# Designing a minibinder against a DUF6699 domain-containing protein

The target was a DUF6699 domain-containing protein from Strophariaceae, possibly a single domain of it.

Target sequence: MTELIINPLLAYSQHDLAPQSLGGPFPCPIVWDMRRPTEYVHYIGSGQPLTFADLAQLATQPLRESLEITCGFFPGDWPIKITRPAGITVTDVLEAICASMLRRISHAEWNALSEREQGRIKKEFDARWQAADDGGECRQNGVLRKDCLLQHTLFGGLSVYPGMQDKLILSVRRAR

Starting binder sequence: MTEEELKKKVEELMEEWKENPDEFTNPFEIQDYLEKKFNPIDLEQVSHYMQVHGSFREIIVINNSR

In silico complex, binder last:
Amino acid sequence: MTELIINPLLAYSQHDLAPQSLGGPFPCPIVWDMRRPTEYVHYIGSGQPLTFADLAQLATQPLRESLEITCGFFPGDWPIKITRPAGITVTDVLEAICASMLRRISHAEWNALSEREQGRIKKEFDARWQAADDGGECRQNGVLRKDCLLQHTLFGGLSVYPGMQDKLILSVRRAR
Amino acid sequence: MTEEELKKKVEELMEEWKENPDEFTNPFEIQDYLEKKFNPIDLEQVSHYMQVHGSFREIIVINNSR
Repeated sequence: MTELIINPLLAYSQHDLAPQSLGGPFPCPIVWDMRRPTEYVHYIGSGQPLTFADLAQLATQPLRESLEITCGFFPGDWPIKITRPAGITVTDVLEAICASMLRRISHAEWNALSEREQGRIKKEFDARWQAADDGGECRQNGVLRKDCLLQHTLFGGLSVYPGMQDKLILSVRRAR
Repeated sequence: MTEEELKKKVEELMEEWKENPDEFTNPFEIQDYLEKKFNPIDLEQVSHYMQVHGSFREIIVINNSR
């Protein structure tokens, strides 16, 4: 059938690689720390937020009513599944990633991690609740998937999974 | 790098790590290693290739299965 094309706002692209103030080449047109709400997504050059029209665009061409996103930097197989009968939009993708990052990790998932990995994630978790206005509540709610990103919290673009048209790979980038 | 150069380079790295496994406990340790070895443009290409093909998790599974 037709080849799946990811909306340029979301797509990983080698053609946009250039040294940037964020510590290296930046392969997509938006900057987003995925630990933050989607309102903080902005264009790399201008720094302007995405417009309503940008967000309303379809995420792929041809449109898809169902997509699955995975990330190789997650400690688990945490698929982000998106369903939209009218066609999945840029907004739908960004919100689904954001919602996934806010999920708690299970005791089983935590216990499967090595002591070193647990220590690194705990450092990110501690930094988060110690900086939060509602720190005590954040601490009691425990480790979230976003804590498992460590220093690679920036959205790095989407790629099509080899051989599968409805499965996308989320790339992540070091923040600092 | 071209796609064939990327594939060849990643295959060389994977073979080296499989034969002489380092104590990588997560994909970010591998990423740290890559950051020391490659300039920013090559690093981005290698890292992306490895993310798409599941290479980070493959090495971690091998190291942990020992």

Nothing here was tested at the bench: every structure and every effect on binding was a model's prediction.

## The binder's second helix and its neighbours

Round 1 paired p.Glu35Leu + p.Ile41Val, in the binder's second and third helices. The starting design could not be placed reliably on the target, so neither old residue had known partners. The pair underperformed in silico and was dropped. Its placement was just as uncertain, leaving no contacts to explain why.

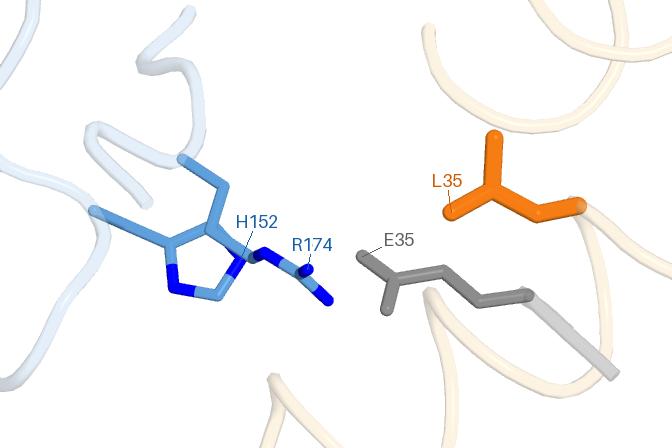
Binder mutation p.Glu35Leu near target His152 and Arg174, with the old side chain in gray, the new one in orange and target residues in blue. Each close-up shows one of several predicted models, with close polar atoms joined by dashes; a bond that most other predictions lack is treated as absent in the text.

Round 2 brought p.Pro27Gly + p.Gln31Ile, both in the second helix and both without established contacts. The design scored about level with the parent sequence and was not kept. Ile31 lay against the target's Phe73, a reasonable hydrophobic match, while the flexible Gly27 found no lasting partner.

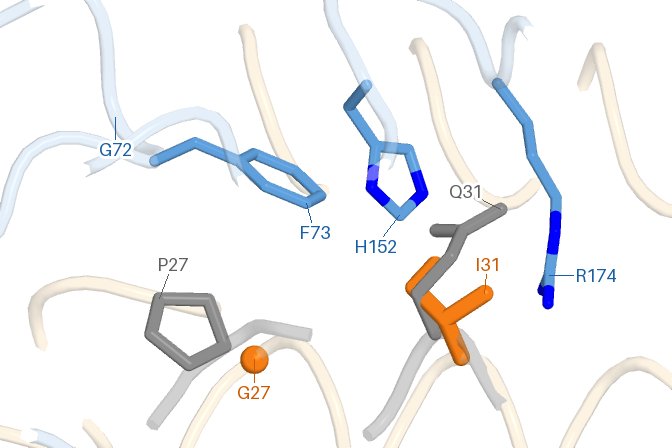
Binder mutations p.Pro27Gly + p.Gln31Ile, with target Gly72, Phe73, His152 and Arg174.

In round 3, p.Asp32Ser removed a charge from the same helix, where again no partner could be assigned. Predicted binding hardly moved, and Asp32 stayed. The small serine made no consistent contact with the target.

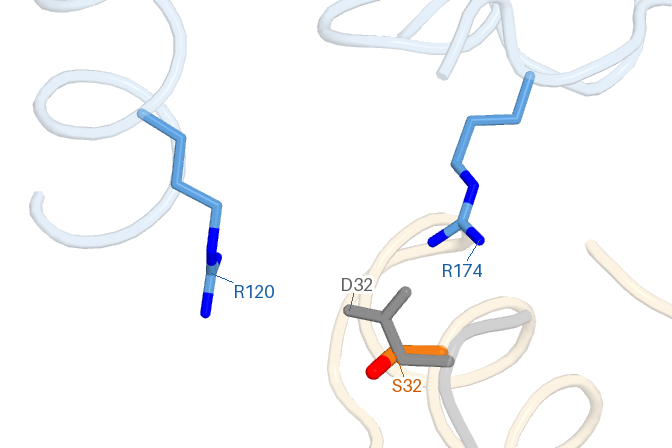
Binder mutation p.Asp32Ser, with target Arg120 and Arg174.

Round 4 tried p.Asn26Tyr in the loop leading into that helix, where the asparagine's contacts were likewise unknown. The result was essentially a tie in silico, so the parent sequence stood. With the aromatic ring in place, the binding arrangement remained unresolved.

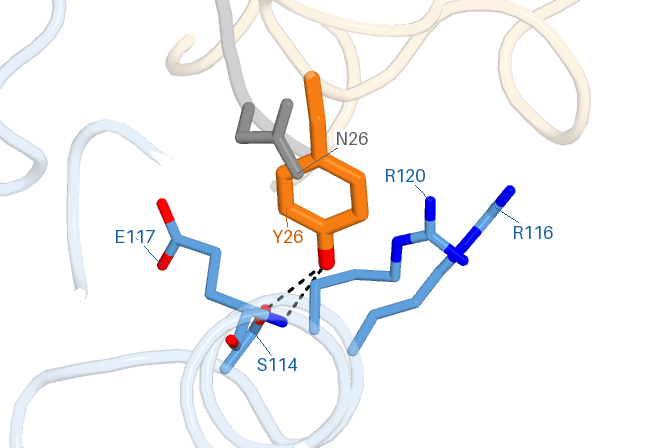
Binder mutation p.Asn26Tyr, with target Ser114, Arg116, Glu117 and Arg120.

Round 5, p.Glu29Phe + p.Glu35Leu, made two second-helix acids hydrophobic; neither had a defined partner yet. This design was expected to be a weaker binder and was set aside. It, too, lacked a trustworthy placement. Both designs containing Leu35 had now lost ground, but that mutation was never tested alone.

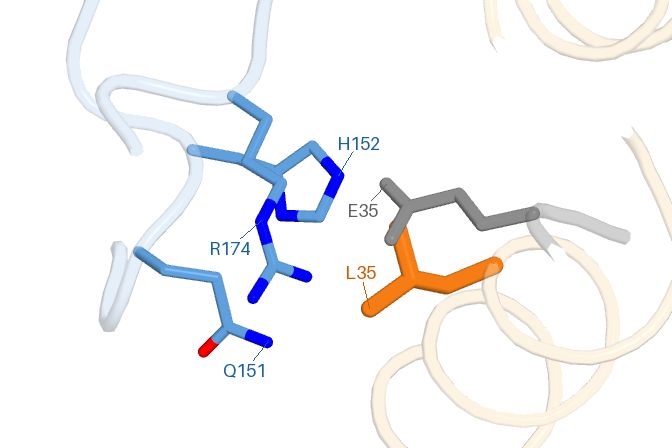
Binder mutation p.Glu35Leu, with target Gln151, His152 and Arg174.

## The binder's first, third and fourth helices

For round 6 we turn to the first helix and p.Trp17Met, which exchanged a bulky ring with no known target contacts for a flexible chain. It outperformed the starting design in silico and became the parent sequence. Met17 did not engage the target in any sustained way, so the effect was presumably indirect, perhaps through the binder's own packing. From here on, the parent sequence had contacts we could follow.

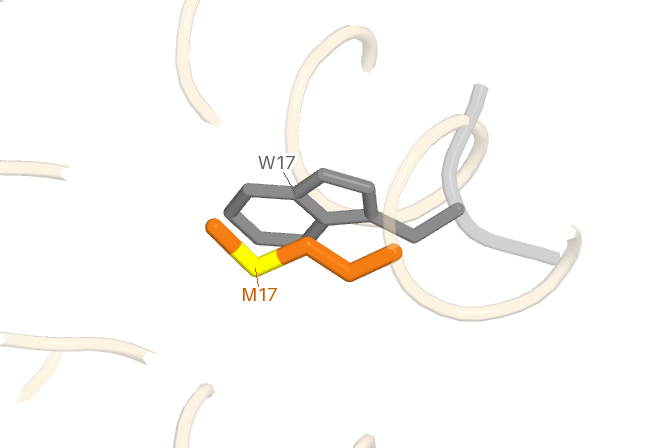
Binder mutation p.Trp17Met, with no target residue close enough to be drawn.

Round 7 was p.Ile41Leu, at a third-helix position that only grazed the target's Pro25. The two versions scored about alike, and isoleucine remained. Leucine rested more fully on Pro25, and binder Val52 picked up target Ile169, but this extra hydrophobic contact apparently counted for little.

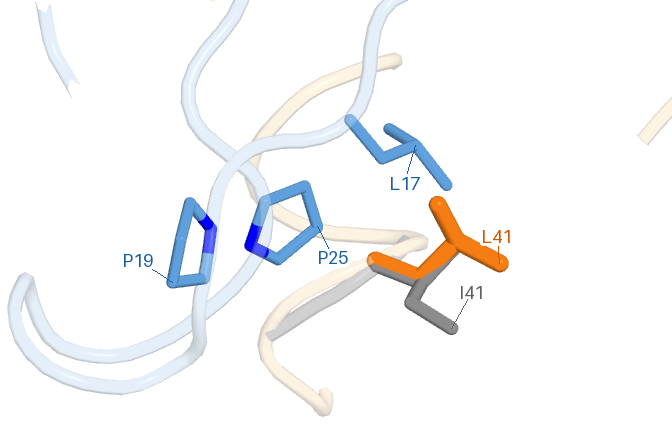
Binder mutation p.Ile41Leu, with target Leu17, Pro19 and Pro25.

Round 8 combined p.Glu44Tyr + p.Phe56Ala. Glu44, in the third helix, had hydrogen-bonded to the target's Tyr12, leaned on its Pro25 and Pro27, and formed a salt bridge with its Arg173. Phe56, in the fourth helix, had rested against target Phe73. The combination was predicted to impair binding severely and was discarded. The binder no longer settled in a reliable position. Losing the charge pair, losing the aromatic contact, or both could have been responsible.

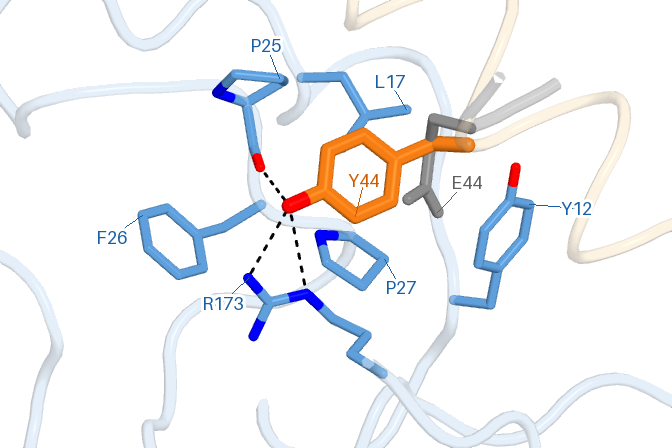
Binder mutation p.Glu44Tyr, with target Tyr12, Leu17, Pro25, Phe26, Pro27 and Arg173.

## The target helix bearing Arg116 and Arg120

Round 9 revisited the binder's loop with p.Asn26Asp. The asparagine had been lying against the target's Glu117. The new design was superior by the score and took over as the parent sequence. Asp26 kept that contact and added a salt bridge to target Arg120. Around it, binder Thr25 gained a backbone hydrogen bond to target Ser114, and binder Phe28 moved from target Phe73, Leu149 and His152 onto Arg120. Aspartate has nearly the shape of asparagine, so the added charge was the likely cause, particularly as neutral tyrosine had done nothing here earlier.

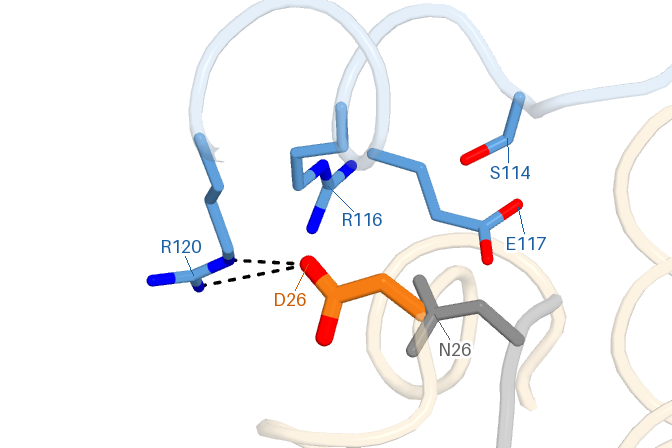
Binder mutation p.Asn26Asp, with target Ser114, Arg116, Glu117 and Arg120.

Round 10 introduced p.Glu29Asp + p.Val61Ala. Glu29 had packed against target Arg116 and formed salt bridges with both it and Arg120; Val61, in the fourth helix, had no regular partner on the target. Together they were predicted to improve binding, and both were carried forward. The shorter Asp29 kept the salt bridges while giving up the packing, and Ala61 stayed clear of the target. Binder Arg57 gained a hydrogen bond to the backbone of target Phe74, though some packing elsewhere lapsed. A shorter acid may have held the arginines with less freedom of movement, but neither mutation could be credited separately.

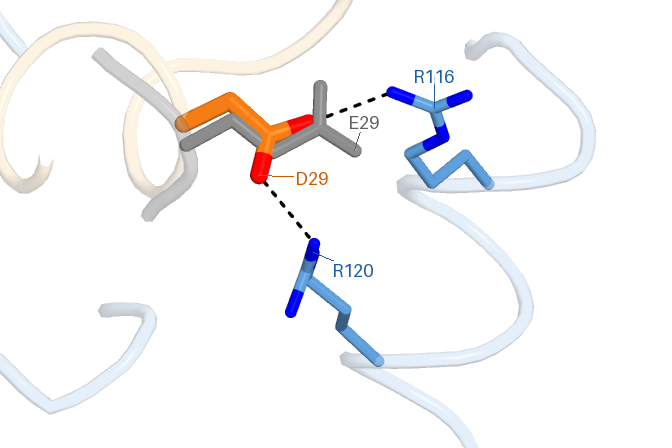
Binder mutation p.Glu29Asp, with target Arg116 and Arg120.

## Around the target's Tyr12 and Pro25

Round 11 put a charge into the third helix with p.Ile41Glu, where isoleucine still just brushed the target's Pro25. In silico it made no real difference, and it was not adopted. Glu41 only skimmed target Gln14 and Pro25. Since leucine had also tied, this looked like a tolerant position at the rim of the interface.

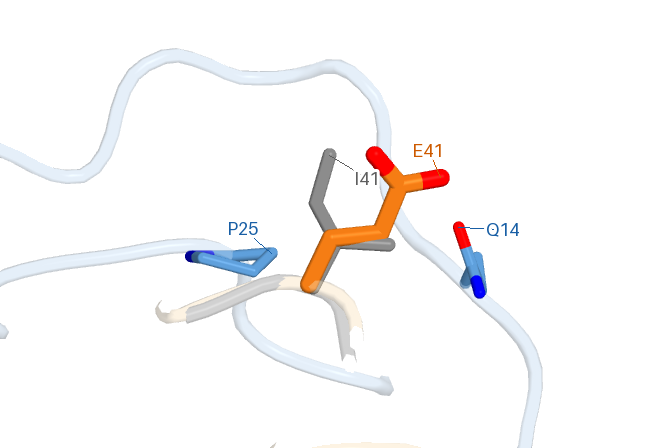
Binder mutation p.Ile41Glu, with target Gln14 and Pro25.

Round 12, p.Glu44Asp, shortened a side chain by one methylene. The glutamate had been hydrogen-bonded to target Tyr12, packed against that ring and target Pro27, and paired with Arg173. The variant scored far below the parent sequence, so Glu44 stayed. Curiously, Asp44 kept both the hydrogen bond and the salt bridge, with its packing shifted from Tyr12 toward target Pro25. Farther away, binder Asp22 and Thr25 lost their backbone hydrogen bonds to target Arg116 and Ser114. The local contacts did not explain so large a drop; perhaps the shorter reach pulled the whole binder out of position.

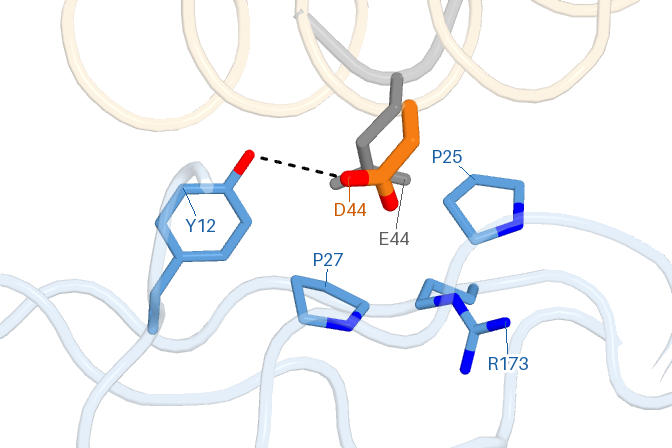
Binder mutation p.Glu44Asp, with target Tyr12, Pro25, Pro27 and Arg173.

## The target loop around Phe73

Round 13 reversed a charge in the fourth helix with p.Arg57Asp. The arginine had hydrogen-bonded to the backbone of target Phe73 and Phe74, lain along Phe74 and Pro75, and made a salt bridge with Glu117. The mutant was inferior by the score and was rejected. Asp57 retained only a glancing contact with target Gly72. Binder Asp26 ended up close to the like-charged Glu117, and the backbone hydrogen bonds to target Ser114 and Arg116 disappeared. A short acid could neither donate hydrogen bonds to the loop nor pair with Glu117, which probably accounted for the loss.

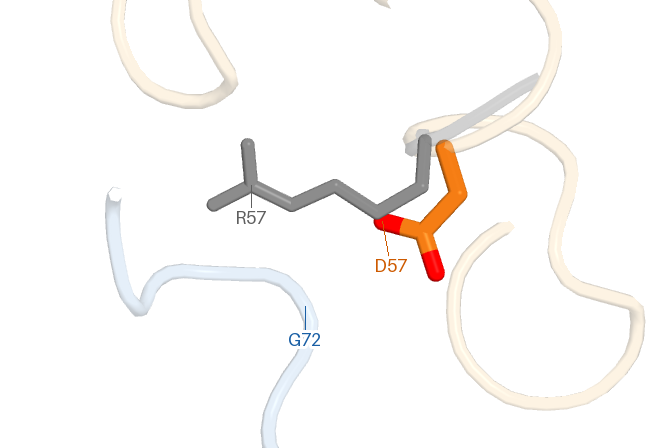
Binder mutation p.Arg57Asp, with the old binder laid onto the new pose and target Gly72 drawn.

Round 14 joined p.Glu35Asp + p.Arg57Met. Glu35 had packed against target Arg174 and formed a salt bridge with it, while Arg57 held the loop and Glu117 as before. This design was expected to be a much weaker binder, and neither mutation was retained. Asp35 kept the salt bridge without the packing. Met57 did the opposite, staying on Phe74 and Pro75 but losing the polar interactions. Both replacements of Arg57 thus suggested that its charged tip mattered, although the shortened Asp35 may have contributed to this larger fall.

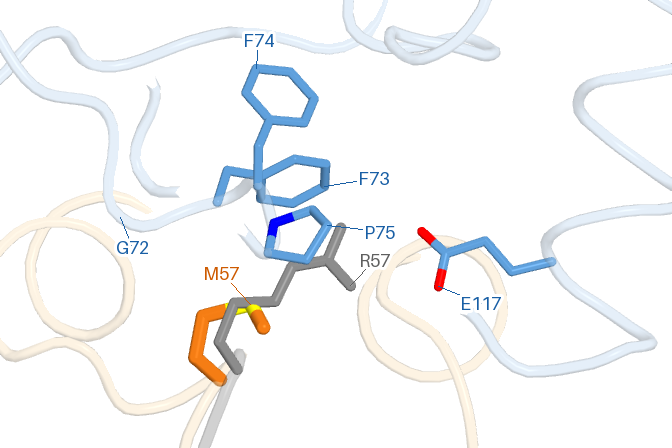
Binder mutation p.Arg57Met, with target Gly72, Phe73, Phe74, Pro75 and Glu117.

## The target's Arg116, Arg120 and Arg174

In round 15, p.Asp29Trp placed a large aromatic where the binder's aspartate had formed salt bridges with target Arg116 and Arg120. It underperformed in silico, leaving the parent sequence unchanged. Trp29 packed against both arginines, but the salt bridges were gone. Aromatic rings can pair well with arginine, yet here a negative charge seemed to be worth more.

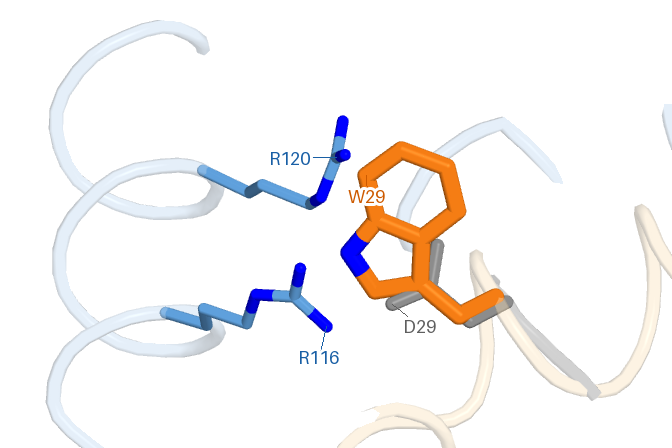
Binder mutation p.Asp29Trp, with target Arg116 and Arg120.

Round 16 changed the neighbouring residue with p.Phe28Glu. The phenylalanine had been nestled against target Arg120, Leu150, Gln151 and Arg174. This mutation was predicted to improve binding and was kept. Glu28 preserved the packing on Arg120, Leu150 and Gln151, and added hydrogen bonds to the backbone of Gln151 and His152 and to the His152 side chain. It also engaged Arg174 through a salt bridge and a backbone hydrogen bond. Binder Asp26 gained a salt bridge to target Arg116, while binder Asp22 lost its hydrogen bond there. The site probably offered hydrogen-bond donors and positive charge that a phenyl ring could cover but not satisfy.

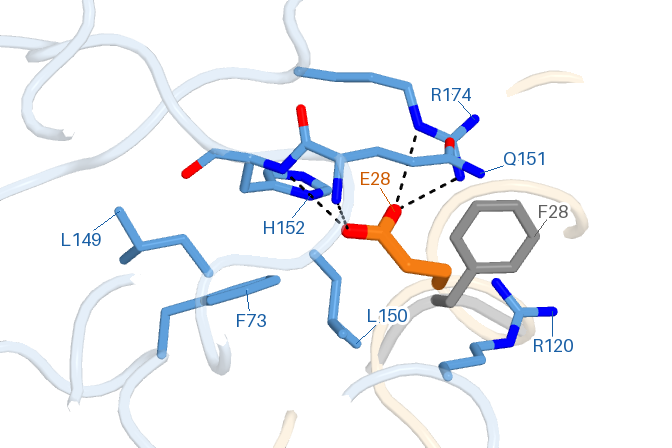
Binder mutation p.Phe28Glu, with target Phe73, Arg120, Leu149, Leu150, Gln151, His152 and Arg174.

## The interface as a whole

The best design overall came from round 16 and carried p.Trp17Met + p.Asn26Asp + p.Phe28Glu + p.Glu29Asp + p.Val61Ala. It scored far above the starting design, and its interface was predicted with confidence.

Final binder sequence: MTEEELKKKVEELMEEMKENPDEFTDPEDIQDYLEKKFNPIDLEQVSHYMQVHGSFREIIAINNSR

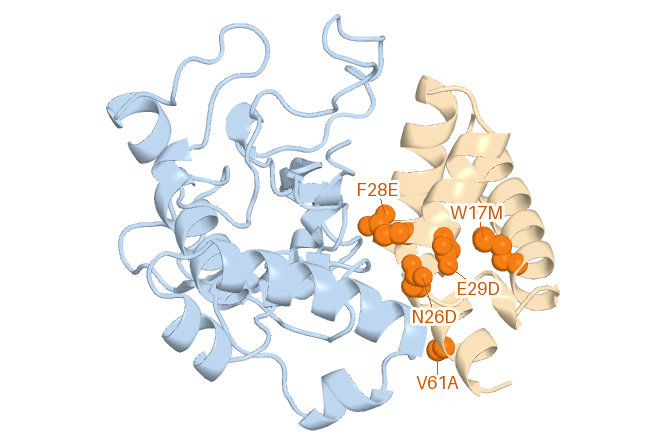
The final complex, with the target in pale blue, the binder in pale orange and the side chains that differ from the start as orange spheres.

So what did this target want? Above all, the predictions favored acids facing its arginines: binder Asp26 and Asp29 against Arg116 and Arg120, and Glu28 reaching Arg174 and the loop at Gln151 and His152. Binder Asp32 and Glu35 also paired with Arg174, though their individual value was not established.

They also favored a full-length glutamate at binder position 44, for target Tyr12 and Arg173, and an arginine at 57, for Glu117 and the backbone of Phe73 and Phe74. Binder Pro27, Gln51 and Phe56 packed on target Phe73, and binder His48 and Gln51 hydrogen-bonded to the strand at Ser171 and Val172, but none of these was tested alone. Away from the interface, methionine was preferred to tryptophan at 17, and at the rim position 41 accepted either leucine or glutamate.

The choices to avoid, on these predictions, were shortening Glu44, stripping the positive charge from Arg57, and putting aromatic rings at binder positions 28 and 29, where an acid could pair with the target's arginines.